Client: The target is a chorismate mutase domain-containing protein from Haloarculaceae.

Target sequence: MERNHTKGVDVPPQTDDPTETDLEQVRASIADIDRQITELLETRTKLAKRAGELKLQSDDHDFVDEAQSDRVVERAREYAVDRDVDENVVSAAFRLFVHMGMTAEWRDRTARETTGDAPDRL

Starting minibinder: SSPLAREAHAFLQQYLADQRREVEEVRRSGSRAAPGAERFARMLEDLVNGASDDAAIVLMAILKLMQ

Backbone model:
């Protein structure tokens, strides 16, 4: 009985399986999207923090604006209707994005209070 | 529910616990931000406890990207 012997050749790190290669390309594209999402979230959070700073200048000390938060989420849900995404998941994600912005604002306010009294003095 | 969903809900519960601990420290410090921080913590609790399996998985993924 004869066997087909494949020569012992070192396979480069890249696979020859077309399905596995396609999967790795998809994973790389997803990783790139995740990187872009992180950058956009940083930008959004910085803008939310700046909005909070402007509210302080107006003598409005309440940084939690539930009505504005609801408007942001509702707009995101409306845009999701026109896309192949789950509206309820999009809603949850944007509520978290709003929370991230308020977290940055809240932490900035408490840090300024602490630094103002902190041993940064000489 | 799926093992991934159970992991996501557990992750979110830990995140919520960490945020509540930070809010408690702000309250103890006498910060002017304390009342708003408490309202914020309750909004986060409602989000976390009301999350579907799919939402919880997405929320976990987002939070891990920002770490």
């Amino acid at each position: 009985m004869e066997r087909n012997h494949t020569k012992g050749v070192d396979v480069p790190p890249q696979t020859d399986d077309p399905t596995e290669t396609d999967l790795e390309q998809v994973r790389a594209s997803i990783a790139d999207i995740d990187r872009q999402i992180t950058e956009l979230l940083e930008t959004r959070t910085k803008l939310a923090k700046r909005a909070g700073e402007l509210k302080l200048q107006s003598d409005d000390h309440d940084f939690v604006d539930e009505a504005q938060s609801d408007r942001v989420v509702e707009r995101a849900r409306e845009y999701a209707v026109d896309r192949d995404v789950d509206e309820n998941v999009v809603s949850a994600a944007f509520r978290l994005f709003v929370h991230m912005g308020m977290t940055a604002e809240w932490r900035d306010r408490t840090a300024r209070e602490t630094t103002g009294d902190a041993p940064d003095r000489l | 529910s799926s093992p991934l969903a159970r992991e996501a809900h557990a992750f979110l519960q830990q995140y919520l616990a960490d945020q509540r601990r930070e809010v408690e420290e702000v309250r103890r410090s006498g910060s002017r931000a304390a009342p708003g921080a408490e309202r914020f913590a309750r909004m986060l609790e409602d989000l976390v406890n009301g999350a579907s399996d799919d939402a919880a998985i997405v929320l976990m993924a987002i939070l891990k990207l920002m770490q």

Consultant: All structures and outcomes here are computed predictions, with no experimental check behind them.

Client: Binder loop residue R32 lies against target H61, hydrogen-bonds to it, and makes a backbone hydrogen bond to target E113. Which direction does binding move with R32K?

Consultant: Sharply downward, in the prediction. The variant has no reliable placement on the target. Lysine keeps the charge, so arginine's broad, hydrogen-bonding tip may be what matters in this particular design.

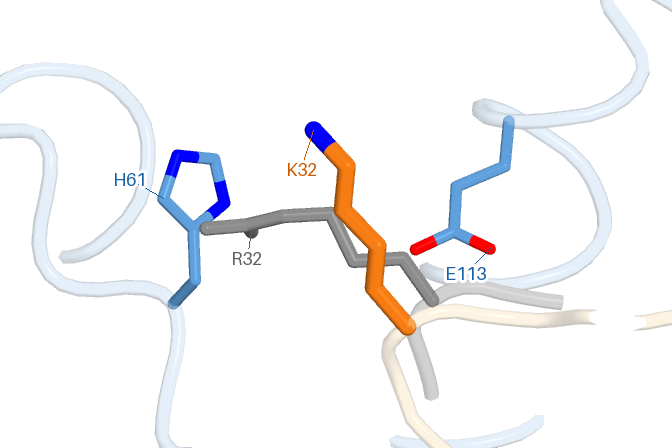
R32K near target H61 and E113, with the old side chain gray, the new one orange and target residues blue. These views use one predicted model apiece and draw its polar contacts as dashes; a bond that most other predictions lack is treated as absent in the text.

Client: L59, in binder helix 3, rests on target A92 and L96. Does the L59E variant bind less or more avidly?

Consultant: Far less avidly, as modelled, and no convincing complex forms. The likely cost is burying a negative charge against two nonpolar side chains.

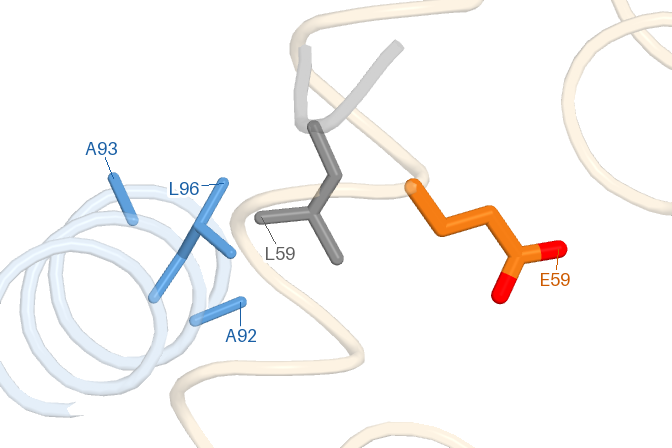
L59E laid onto the earlier design's pose, with target A92, A93 and L96.

Client: Binder loop residue S31 hydrogen-bonds to target E113. Does S31D bind more tightly or more loosely?

Consultant: Much more loosely, by prediction, with no dependable pose. Serine can donate a hydrogen bond to glutamate, whereas aspartate normally cannot and probably repels it.

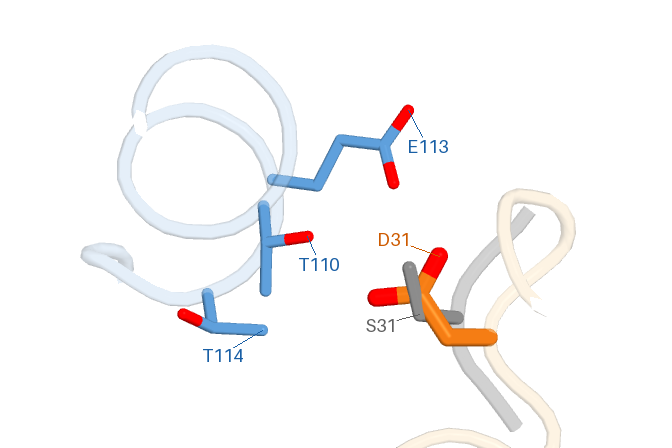
S31D with target T110, E113 and T114.

Client: E22, in binder helix 1, touches target W106 and forms a salt bridge with target R107. Is binding diminished in the E22L variant?

Consultant: Yes, predicted binding is greatly diminished, and the binder's position becomes uncertain. Leucine could still lie against tryptophan, but it cannot pair with arginine, which suggests the salt bridge matters.

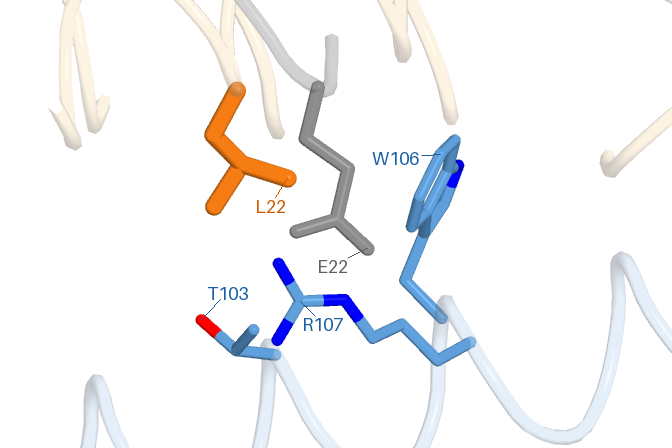
E22L with target T103, W106 and R107.

Client: A37, in binder helix 2, also sits against target W106. Is A37M a good or bad idea for binding?

Consultant: A bad idea; computed binding drops steeply. No clear docking emerges, perhaps because methionine is too long for a space that fits alanine's methyl group.

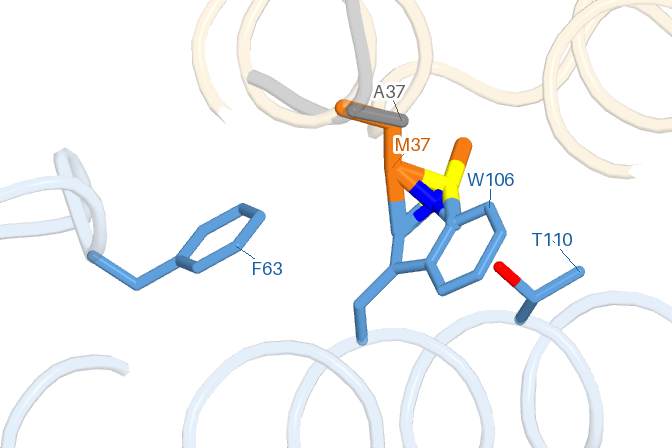
A37M with target F63, W106 and T110.

Client: Back at binder L59, which contacts target A92 and L96, is binding worse or better with L59V?

Consultant: Worse, in the prediction, though less severely than with glutamate. The pose is again unreliable. Valine is nonpolar but shorter and less suited to a helix, so shape probably counts too. The starting design remains the reference.

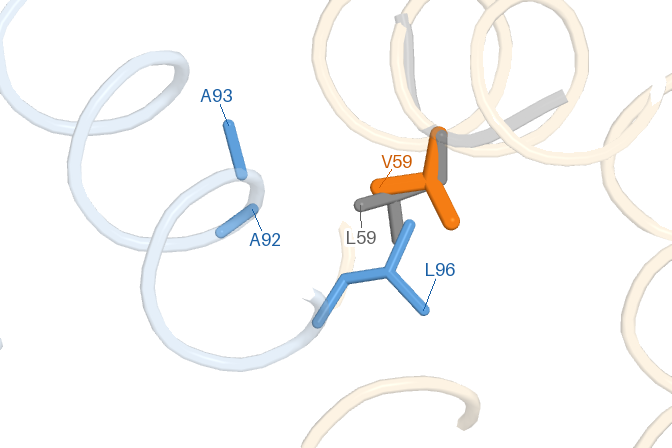
L59V with target A92, A93 and L96.

Client: M43, in binder helix 2, lies against target E66 and M102. Which way does binding move with M43E?

Consultant: Upward, as computed, so this variant becomes the reference. E43 loses that packing and sits near the like charge of target E66, which does not explain a gain. Elsewhere, binder Q19 gains a hydrogen bond to target H99, and binder A33 meets target W106. The benefit may come from the binder settling differently.

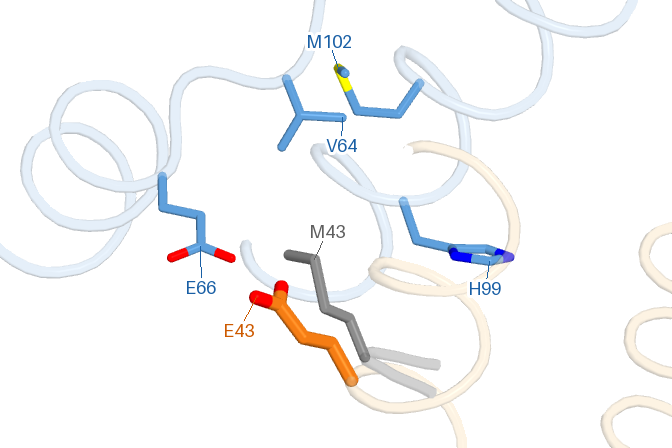
M43E with target V64, E66, H99 and M102.

Client: L63, in binder helix 3, touches target L96. Does the L63K variant bind less or more avidly than the reference?

Consultant: It is expected to bind far less avidly, and it cannot be placed with confidence. Lysine probably brings a charge into a patch that needs to stay nonpolar.

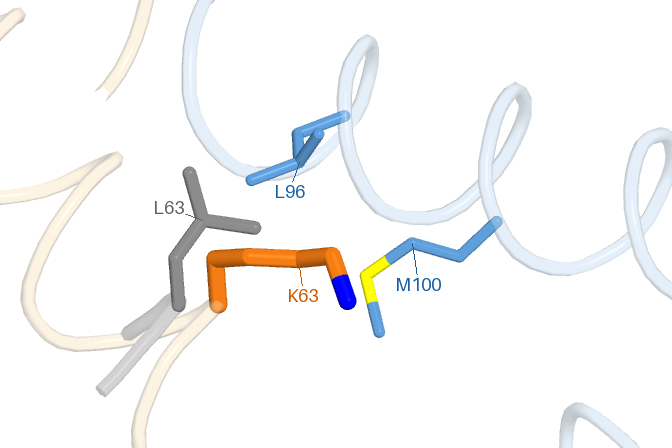
L63K with target L96 and M100.

Client: With E43 in place, binder R32 still touches and hydrogen-bonds to target H61 and keeps its backbone bond to target E113. Does R32K bind more tightly or more loosely here?

Consultant: More tightly, by prediction, and the reference becomes R32K/M43E. K32 keeps the H61 packing and the backbone bond but loses the hydrogen bond to H61, so the contacts do not explain the gain. The same swap is very damaging in the starting design; perhaps the fit with E43 depends less on arginine.

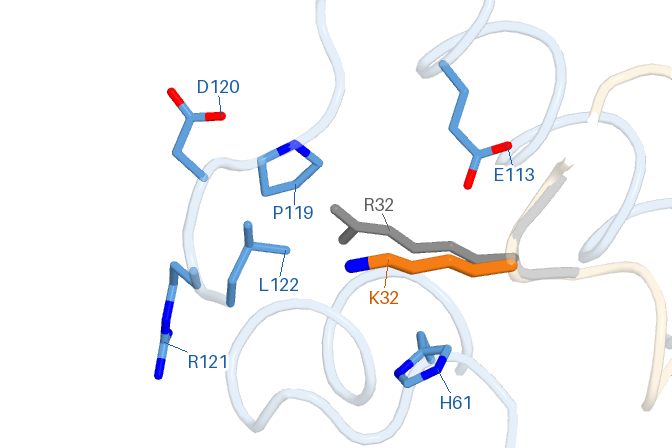
R32K with target H61, E113 and P119 through L122.

Client: L65, in binder helix 3, rests against target D34. Is binding diminished in the L65T variant?

Consultant: Yes, modelled binding is diminished. T65 only grazes target T38, while binder K32 parts from target H61 and binder F40 from target V64. Threonine may be too short to support this end of the interface.

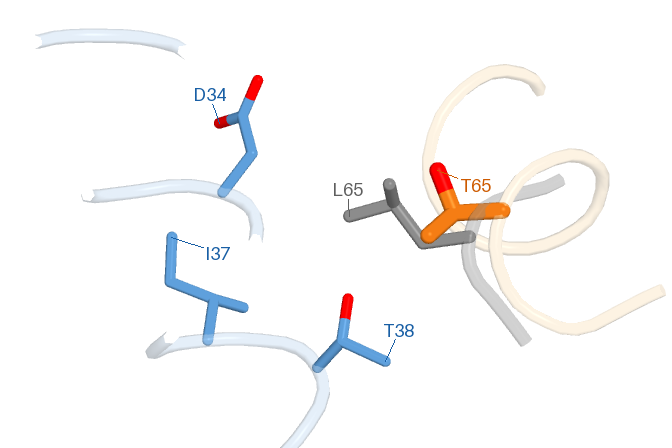
L65T with target D34, I37 and T38.

Client: Binder A37 is the small residue next to target W106. Is A37K a good or bad idea?

Consultant: A bad idea; predicted binding falls a long way, with no settled pose. Methionine and lysine differ in charge but are both long, which points to crowding as the shared problem.

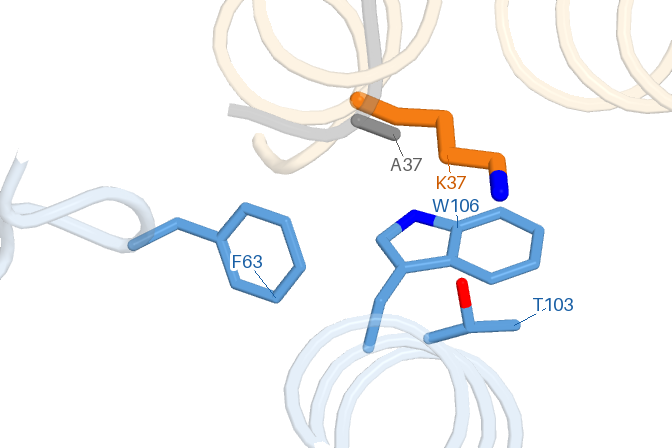
A37K with target F63, T103 and W106.

Client: L44, in binder helix 2, contacts target H99. Is binding worse or better with L44M?

Consultant: Worse, as computed. M44 reaches target L96 as well as H99, and binder F40 picks up H99. However, F40 leaves target V64 and binder K32 leaves target H61. The more flexible methionine may shift the fit, though the contacts give no clear cause.

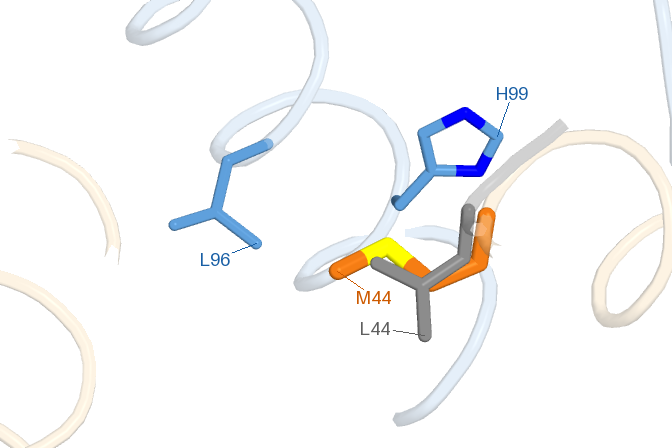
L44M with target L96 and H99.

Client: In the current reference, binder L63 touches both target L96 and M100. Which direction does binding move with L63A?

Consultant: Steeply downward, in the prediction, leaving no trustworthy complex. Alanine adds no charge, so this swap and L63K together suggest that leucine's nonpolar bulk is itself needed.

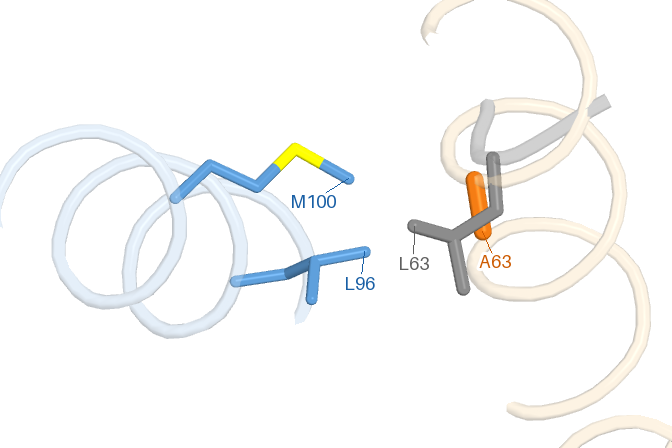
L63A with target L96 and M100.

Client: F40, in binder helix 2, nestles against target V64, V98 and M102. Does the F40Y variant bind less or more avidly?

Consultant: About equally avidly, as modelled, so the reference stays. Y40 keeps only M102, and binder K32 loses its contact with target H61. Shedding those contacts at no clear cost suggests they contribute little.

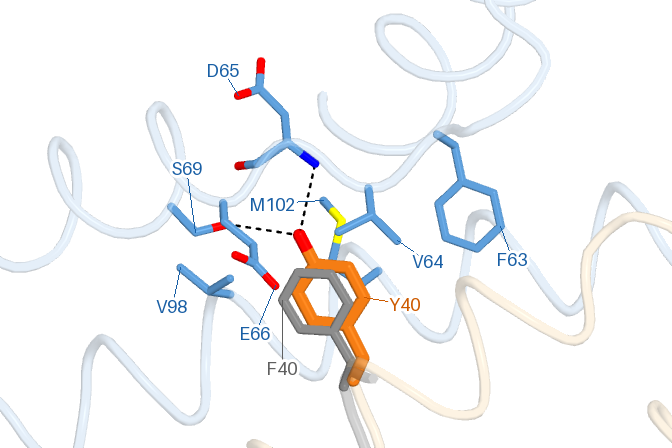
F40Y with target residues including V64, E66, V98 and M102.

Client: Q19, in binder helix 1, hydrogen-bonds to target H99 and T103. Does Q19Y bind more tightly or more loosely?

Consultant: Neither; it is predicted to bind about as well, and the swap is not kept. Y19 both touches and hydrogen-bonds to target H99, T103 and W106. Binder F40 also gains W106, while binder K32 loses target H61. The extra contacts may only repay the cost of fitting in a large ring.

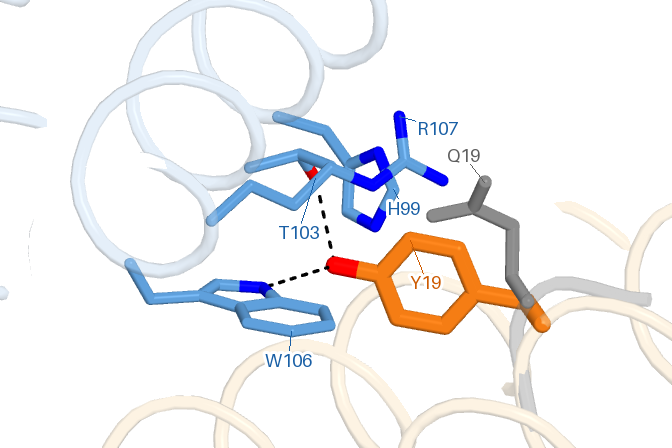
Q19Y with target H99, T103, W106 and R107.

Client: Returning to binder L65, which lies against target D34, is binding diminished with L65E?

Consultant: Yes, computed binding is heavily diminished, and the docking becomes uncertain. Glutamate probably adds repulsion from D34 to the loss of leucine's packing, which would explain why it fares worse than threonine.

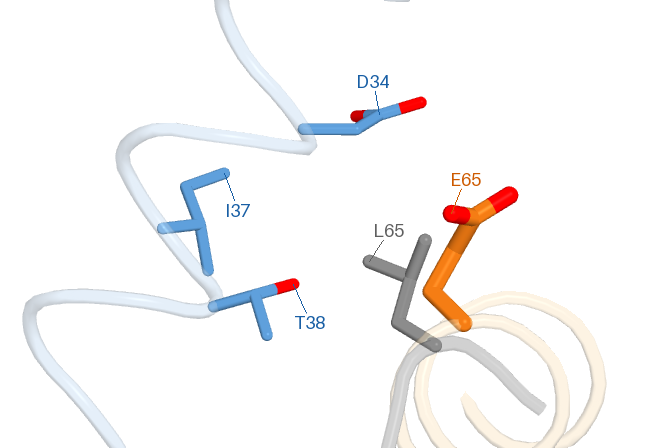
L65E with target D34, I37 and T38.

Client: Binder F40 still sits against target V64, V98 and M102. Is F40N a good or bad idea?

Consultant: A good idea; predicted affinity rises, and the swap is kept. N40 hydrogen-bonds to the backbone and side chain of target H99 and to target T103, and touches H99 and M102. Binder Q19 gives up its own bond to H99. The small amide seems to satisfy polar groups that neither phenylalanine nor tyrosine bonds to.

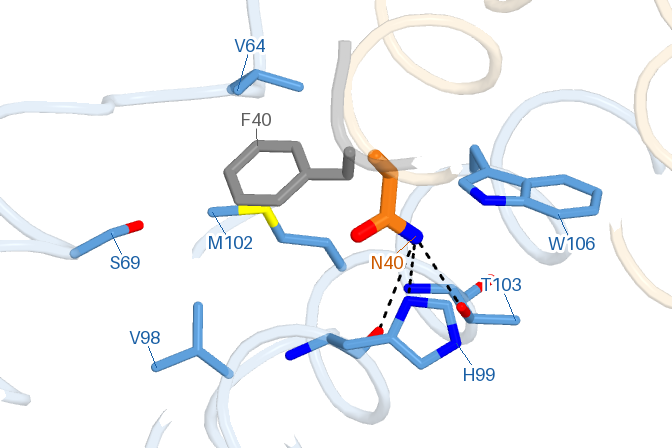
F40N with target residues including V64, H99, M102 and T103.

Client: Which design is best overall?

Consultant: The R32K/F40N/M43E variant. It is predicted to bind far better than the start, and its interface is modelled with confidence.

Final sequence: SSPLAREAHAFLQQYLADQRREVEEVRRSGSKAAPGAERNARELEDLVNGASDDAAIVLMAILKLMQ

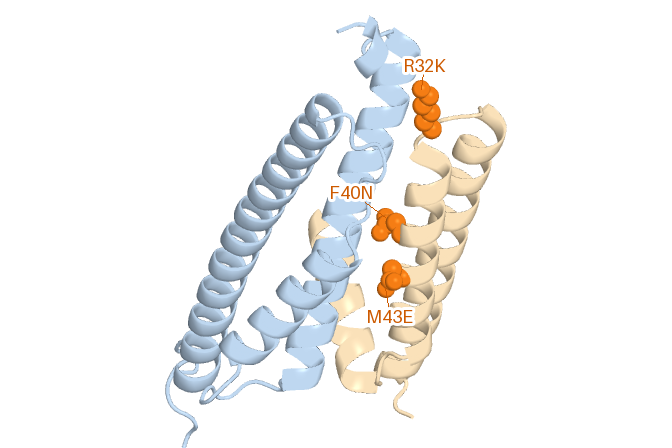
The whole final complex, with the target pale blue, the binder pale orange and the side chains changed by R32K/F40N/M43E as orange spheres.

Client: What does this target want from a binder?

Consultant: The predictions favor nonpolar side chains over target A92, L96 and M100, especially leucine at binder positions 59 and 63, where both shorter and charged replacements lose ground. Binder L47, V58, I62 and M66 extend that nonpolar face, though no variant tests them. Leucine is also preferred to methionine at binder position 44, and to threonine or glutamate at 65.

Around target W106, they favor a small residue at binder position 37, a glutamate at 22 to pair with target R107, and a serine at 31 to bond with target E113. At target H99 and T103, a compact hydrogen-bonding asparagine at binder position 40 does better than an aromatic ring, while tyrosine at binder position 19 brings no clear benefit.

Glutamate at binder position 43 is favored despite its acidic neighbor, and lysine at 32 helps only in the variant that already has it. That glutamate aside, the predictions argue against new acids facing target acids, notably D34 and E113. They also argue against charges on the target's L96 patch and long side chains at binder position 37.